The starting design is a 93-residue minibinder that lays a sheet of β-strands against a helical patch of its target, rat retinol-binding protein 2. Every structure and binding outcome described here comes from computation, not measurement.

Target sequence: TKDQNGTWEMESNENFEGYMKALDIDFATRKIAVRLTQTKIIVQDGDNFKTKTNSTFRNYDLDFTVGVEFDEHTKGLDGRNVKTLVTWEGNTLVCVQKGEKENRGWKQWVEGDKLYLELTCGDQVCRQVFKKK

Starting binder sequence: AKLTKLGLSKNFTAFILRYKKSTIVLVILRDKDNLLHVVLSGDDGSEIEIVPDAGKSEITYDVDYEATDDYLTLKAIVYYDGKSVKMEMKQRQ

Backbone model:
């Protein structure tokens, strides 16, 4: 299904530290952030997405329309400016974030009551699983 | 030595200790099962995680400075009464 609406609570977070290292996140921030669970709130109307990713440490809001490239400032993470394009591949959102870092992006899809997010930067892949609240 | 405390929530506290060229992070968190975790991480790649019993726990954490025979030893004394936590950090020299 392409329907990703809901409130999703993090269940696992594999190699988030490797992903953060690839983004040059400082040591102290990485060691704090790796221990936090995140909540993802997705409001979707067709190809229009309004998303919030929240933790007790930092929050990050990201709104986009599939197929429409936009300028993204990654304030809640590495603070970079990237050109971001999200497209559909089947029922999977596929995001490319063009900027300083190579092979940066993410893939997001739903299976049953689970939301899967795969974050990529360079040779690092972080795999996150969320459960529908 | 510079110690920064970050009280992020009642269930998540972090301490950042900067000493010379080293950074040590201490995280105290309560998981969804109300179990307390204490994690010490050094920028030398070392890490210790414990789940202390209620009462007083003493945690000793060593950091090897610059491959010399010098060590930083930290003592973290964690007071946990089953509901809340207090912590003291002492540097041994």

The target's helix offers a nonpolar surface, formed by Phe27, Ala28 and Ile32, alongside the positively charged Lys31 and Arg35. The binder covers the nonpolar part with Phe12, Ala14, Ile16, Thr23, Val25 and Asp43. Its Val27, Leu29 and Val39 lie against target Arg35, its Ser41 meets target Lys31, and its Glu47 and Glu49 supply salt bridges. Away from the helix, binder Leu8 rests on Phe57 in a target loop. Each design mutates the template, meaning the best binder so far.

The first design changes Lys10 to Gly, Leu35 to Lys and Lys75 to Arg, all at positions without steady target contact. Its affinity is estimated to be close to the template's, and the template stays. The new residues also make no lasting contact, which probably explains the result, although binder Leu8 now reaches target Thr56.

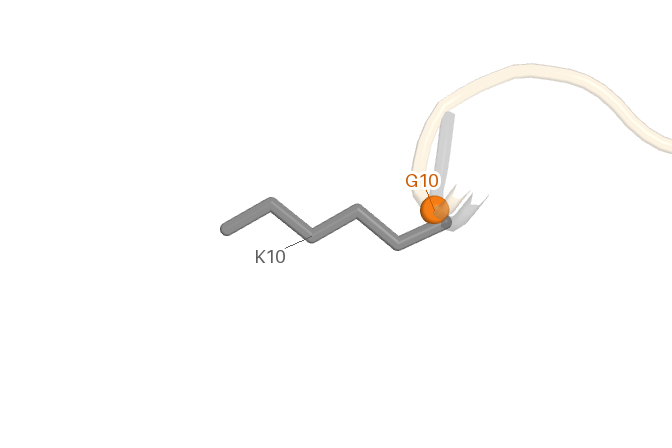
Lys10 to Gly, with no target residue near enough to draw; close-ups show old side chains in gray, new ones in orange and target residues in blue. Dashes in these pictures mark polar contacts in a single prediction; a bond that most other predictions lack is treated as absent in the text.

Thr23 to Lys replaces a small residue on strand 3 that touches target Phe27. Predicted recognition of the target is far poorer than the template's, and the binder can no longer be placed reliably. A long, charged side chain is probably a poor partner for this aromatic ring, especially on an already positive helix.

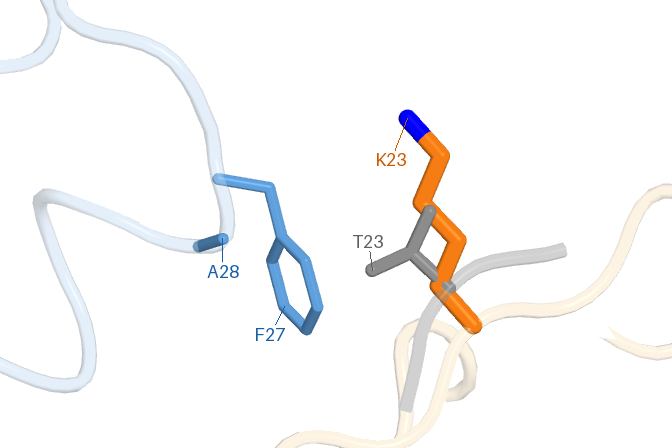
Thr23 to Lys, with target Phe27 and Ala28.

The next design combines Phe12 to Glu, Val27 to Trp and Ser41 to Gln. In the template, Phe12 spans target Ile32, Arg35 and Leu36, Val27 meets target Arg35, and Ser41 meets target Lys31. The expectation is that these mutations greatly weaken binding. No trustworthy complex emerges. Charge on a nonpolar patch and added bulk nearby are both plausible causes.

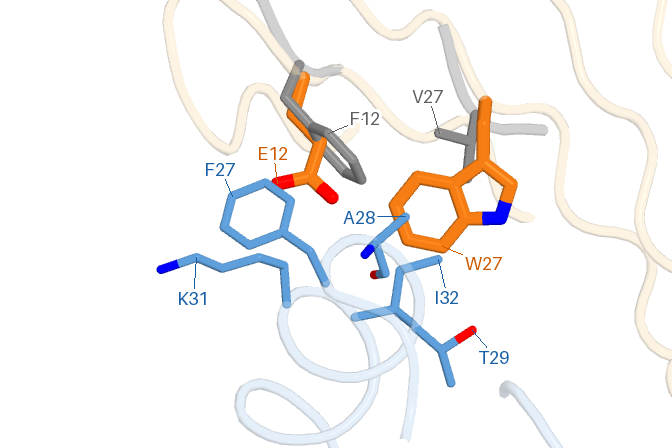
Phe12 to Glu and Val27 to Trp, with the template overlaid on the new pose, near target Phe27, Ala28, Thr29, Lys31 and Ile32.

Leu8 to Trp, Leu29 to Glu and Ser41 to Asp alter residues that touch target Phe57, Arg35 and Lys31, respectively. The computed verdict on binding is much worse, with no dependable pose. Acids beside a basic helix look attractive on paper, but burying a charge costs its surrounding water. That cost, or the tryptophan's size, may outweigh any attraction.

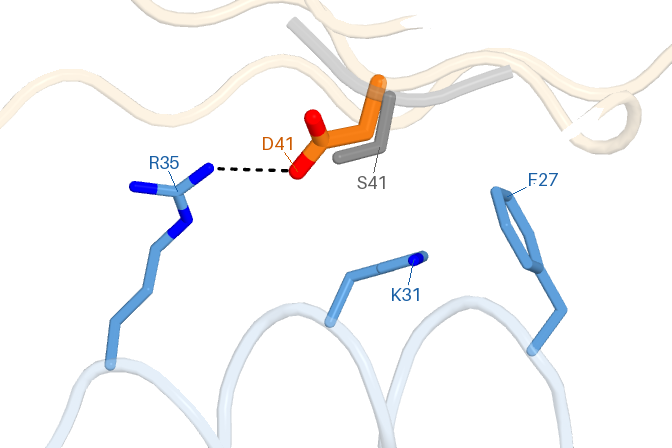
Ser41 to Asp, with target Phe27, Lys31 and Arg35.

Another design makes Ser9 to Leu, Phe12 to Leu and Thr23 to Ile. Ser9 only grazes target Thr56, Phe12 covers target Ile32, Arg35 and Leu36, and Thr23 meets target Phe27. Affinity is estimated to be lower than the template's. Leu9 now lies against target Thr56 and Phe57, Ile23 keeps target Phe27, and Leu12 retains only target Ile32, which binder Leu6 also reaches. Meanwhile, binder Leu8 loses target Phe57, and binder Glu47 loses its salt bridge to target Lys31. The new packing apparently fails to repay these losses.

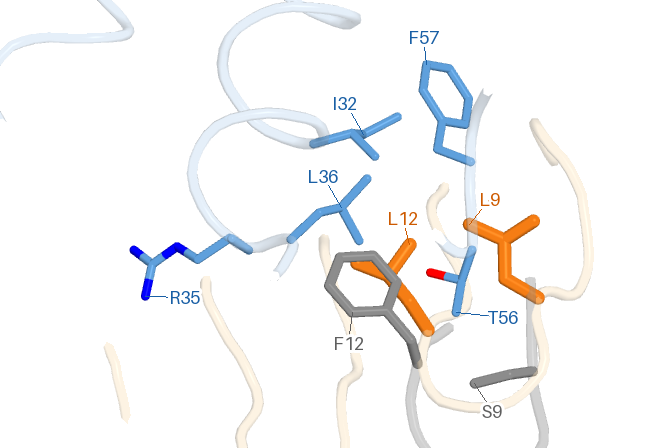
Phe12 to Leu and Ser9 to Leu, with target Ile32, Arg35, Leu36, Thr56 and Phe57.

Ala14 to Met, Thr23 to Phe and Val25 to Glu come next. Ala14 faces target Ile32, Thr23 faces target Phe27, and Val25 nestles among target Phe27, Ala28 and Lys31. Modelled recognition is far poorer, and the binder's position becomes uncertain. The design puts both bulk and charge into a largely nonpolar contact, and either could disrupt it.

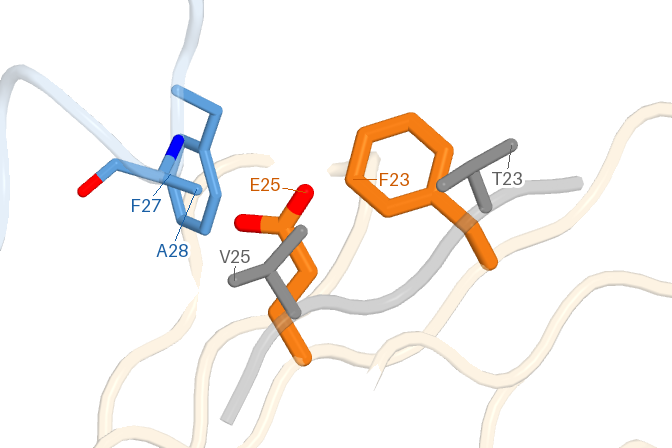
Val25 to Glu and Thr23 to Phe, with the template overlaid on the new pose, near target Phe27 and Ala28.

Val25 to Trp, Val39 to Tyr and Ser41 to Tyr put aromatic rings in place of small residues that together touch target Phe27, Ala28, Lys31 and Arg35. The prediction is that binding weakens sharply, and no credible arrangement is found. Side chains on a sheet have limited room to move aside, so these rings may hold the helix away.

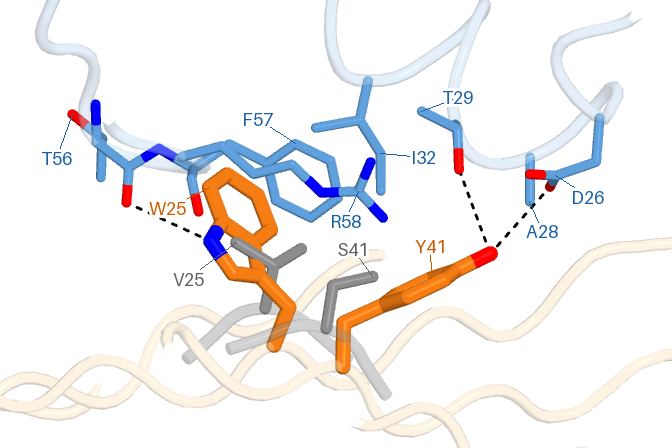
Val25 to Trp and Ser41 to Tyr, with the template overlaid on the new pose, near target residues including Ala28, Ile32 and Phe57.

The following design carries Ala14 to Trp, Gly42 to Leu and Glu49 to Tyr. Ala14 touches target Ile32, Gly42 brushes target Phe27, and Glu49 forms a salt bridge with target Arg35. Predicted binding comes out much worse, without a reliable pose. Removing the acid rules out that salt bridge, though crowding at the two small positions could matter as much.

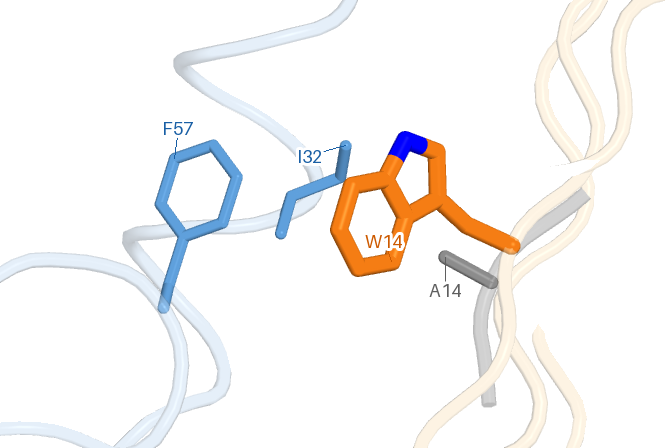
Ala14 to Trp, with target Ile32 and Phe57.

Phe12 to Gly, Ala14 to Leu and Val39 to Tyr redistribute bulk among residues that cover target Ile32, Arg35 and Leu36. Estimated affinity falls far below the template's, and the contacts cannot be read with confidence. Glycine removes the ring and tends to destabilize strands, and larger residues elsewhere seem unable to compensate.

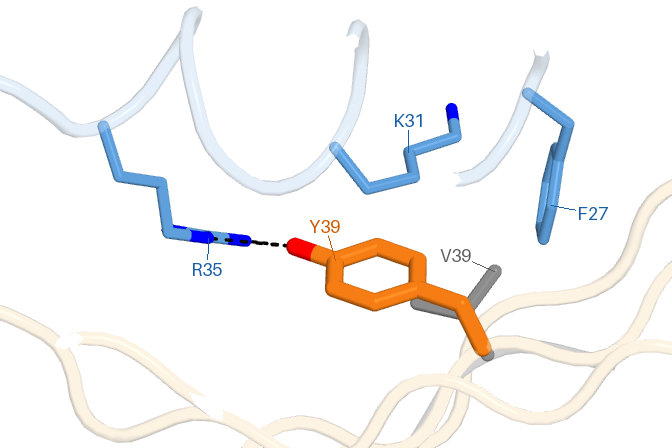
Val39 to Tyr, with the template overlaid on the new pose, near target Phe27, Lys31 and Arg35.

Leu8 to Gln, Thr23 to Phe and Leu29 to Glu change partners of target Phe57, Phe27 and Arg35, respectively. Recognition is predicted to be far poorer, with no well-defined complex. Making both leucines polar may sacrifice useful packing, although the ring at position 23 could also be responsible.

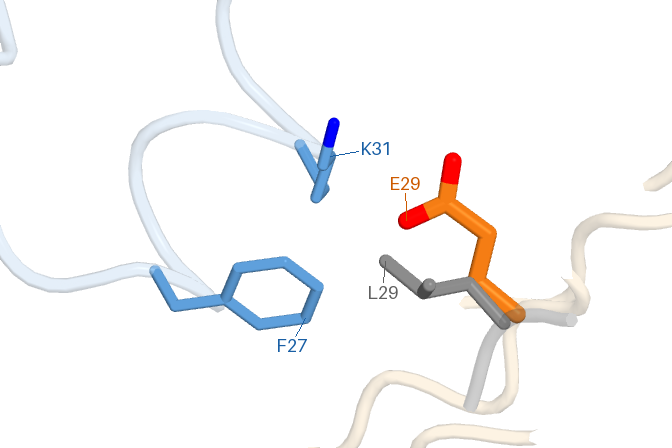
Leu29 to Glu, with the template overlaid on the new pose, near target Phe27 and Lys31.

In the next design, Phe12 to Ile alters the residue over target Ile32, Arg35 and Leu36, while Thr23 to Phe and Gly42 to Phe alter those beside target Phe27. These mutations are expected to weaken binding severely. The binder finds no convincing placement. Aromatic rings can stack favorably, but there may be no room for more around target Phe27, and isoleucine offers less surface than the ring it replaces.

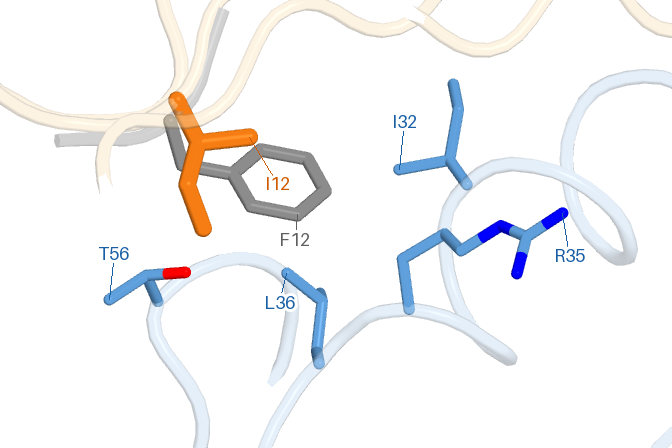
Phe12 to Ile, with target Ile32, Arg35, Leu36 and Thr56.

Phe12 to Val and Val25 to Phe exchange large and small residues over the target's nonpolar patch, and Glu47 to Trp replaces the acid paired with target Lys31 and Arg35. The modelled verdict is much worse binding, with the pose unresolved. Lost salt bridges are one likely cause. The exchange may also spoil the fit, since packing depends on where the bulk sits.

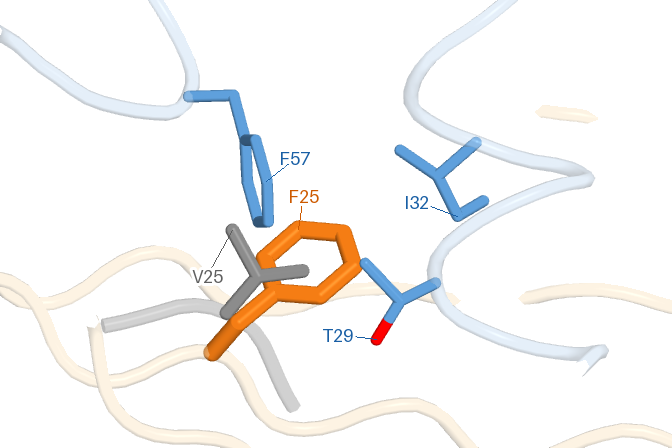
Val25 to Phe, with the template overlaid on the new pose, near target Thr29, Ile32 and Phe57.

Leu29 to Gly, made alone, removes a strand 3 side chain that lies against target Arg35. Affinity is estimated to be lower than the template's. Gly29 makes no steady contact, and binder Phe12 also loses target Arg35, although binder Ser9 gains target Thr56. Arginine has a nonpolar stem beneath its charged tip, and the leucine plausibly helps to hold it against the sheet.

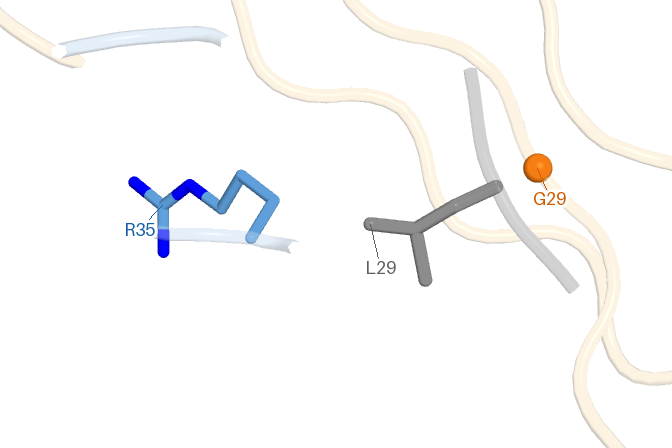
Leu29 to Gly, with target Arg35.

Ile16 to Tyr, Val25 to Tyr and Asp43 to Phe follow. Ile16 touches target Ala28 and Ile32, Val25 touches target Phe27, Ala28 and Lys31, and Asp43 reaches target Phe27 from a loop. Computed recognition is far poorer, and no reliable interface appears. As with the other aromatic replacements of Val25, crowding is a reasonable suspicion, but no mutation can be singled out.

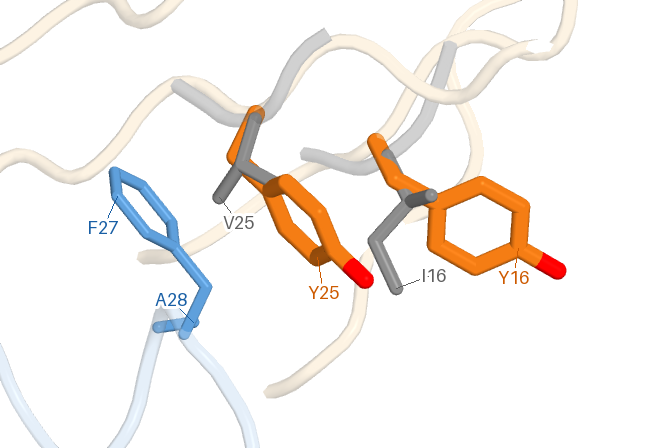
Val25 to Tyr and Ile16 to Tyr, with the template overlaid on the new pose, near target Phe27 and Ala28.

Another design joins Phe12 to Val, Ala14 to Phe and Gly42 to Trp. The first two positions share target Ile32, and Gly42 lightly touches target Phe27. The expectation is much weaker binding, and the pose is uncertain. A ring at position 14 may be unable to stand in for the one at 12, and tryptophan may not fit where glycine sits.

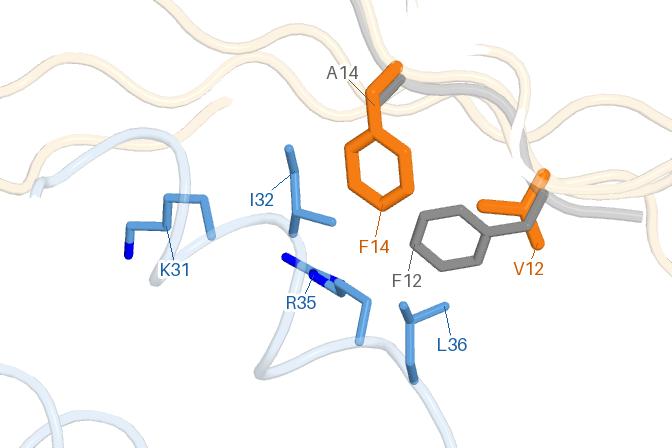
Phe12 to Val and Ala14 to Phe, with target Lys31, Ile32, Arg35 and Leu36.

Asn34 to Lys changes a strand 4 residue with no steady target contact. The computed verdict is greatly improved binding, and this design replaces the starting one as the template. Lys34 makes no steady contact either, so the contacts do not explain the gain. An effect on the binder's own fold is possible.

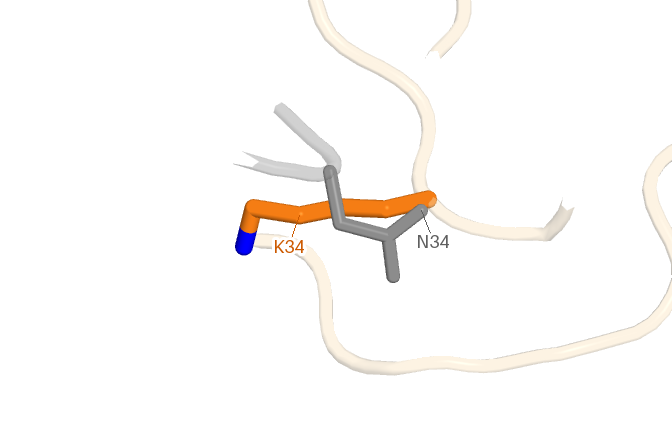
Asn34 to Lys, with the previous template overlaid on the new pose and no target residue near enough to draw.

With Lys34 in place, the next design adds Val27 to Asn, Lys75 to Arg and Val85 to Ile. In this template Val27 only skims target Lys31 and Arg35, and the other two lack steady contacts. Affinity is estimated to be slightly higher, and all three mutations are carried forward. Asn27 hydrogen-bonds to the backbone of target Lys31, and binder Leu8 gains target Ile32. The hydrogen bond is a plausible contributor, though it is never tested alone.

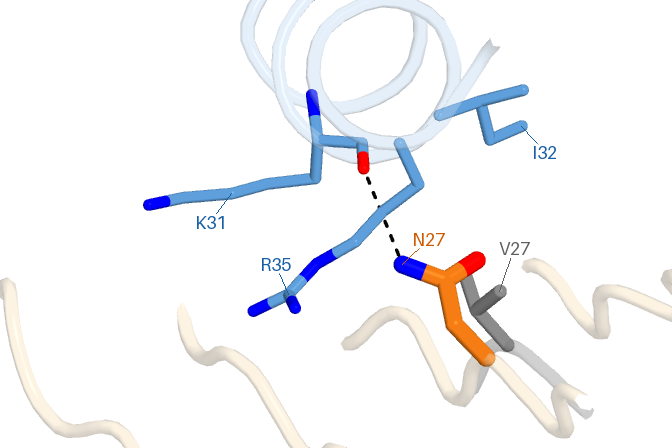
Val27 to Asn, with target Lys31, Ile32 and Arg35.

Lys10 to Gln, in a loop, is then combined with Ser84 to Thr and Gln91 to Leu on strand 8. None of the old residues steadily touches the target. Predicted recognition improves over the template, and the mutations are kept. The new residues make no steady contacts, and binder Leu8 and Phe12 both lose target Ile32, so the interface offers no clear explanation.

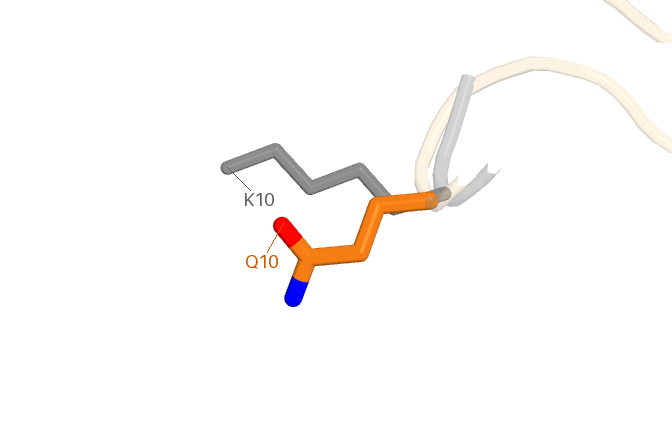
Lys10 to Gln, with no target residue near enough to draw.

This last design is the best overall, with predicted binding far better than at the start. It carries Lys10 to Gln, Val27 to Asn, Asn34 to Lys, Lys75 to Arg, Ser84 to Thr, Val85 to Ile and Gln91 to Leu. Its confidently modelled interface keeps most of the original packing. It also shows a backbone hydrogen bond between binder Leu8 and target Thr56, and a salt bridge between binder Arg18 and target Asp26.

Final binder sequence: AKLTKLGLSQNFTAFILRYKKSTIVLNILRDKDKLLHVVLSGDDGSEIEIVPDAGKSEITYDVDYEATDDYLTLRAIVYYDGKTIKMEMKLRQ

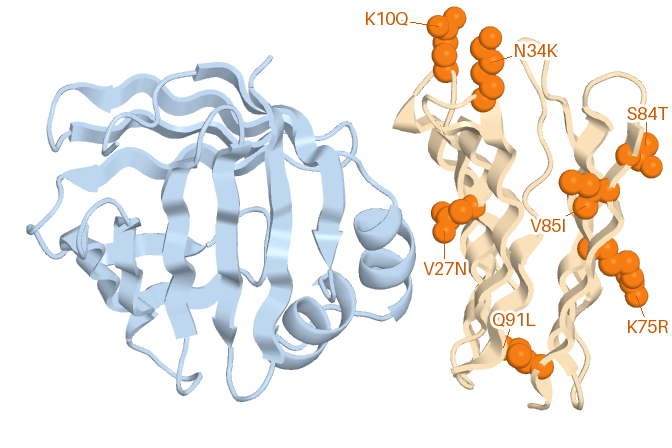
The final complex, with the target in pale blue, the binder in pale orange and side chains that differ from the start as orange spheres.

For this target, the predictions favor a sheet that fits closely against the helix. Small or aliphatic residues at binder Ala14, Ile16, Thr23 and Val25 cover target Phe27, Ala28 and Ile32, while binder Leu8 meets target Phe57. Target Arg35 is best served by nonpolar packing from binder Phe12, Leu29 and Val39, together with the acids Glu47 and Glu49. Around target Lys31, the favored binder has Glu47 for the charge, a small Ser41 alongside, and Asn27 for the backbone.

The predictions disfavor lysine at binder position 23 and glycine at 29, each tested alone. Combined mutations also argue against replacing Phe12, crowding the small positions with rings, putting acids at packing positions, or removing the existing glutamates. Beyond that, they favor preserving the contact face and exploring outside it, where Lys34 gives the largest predicted gain without any steady contact with the target.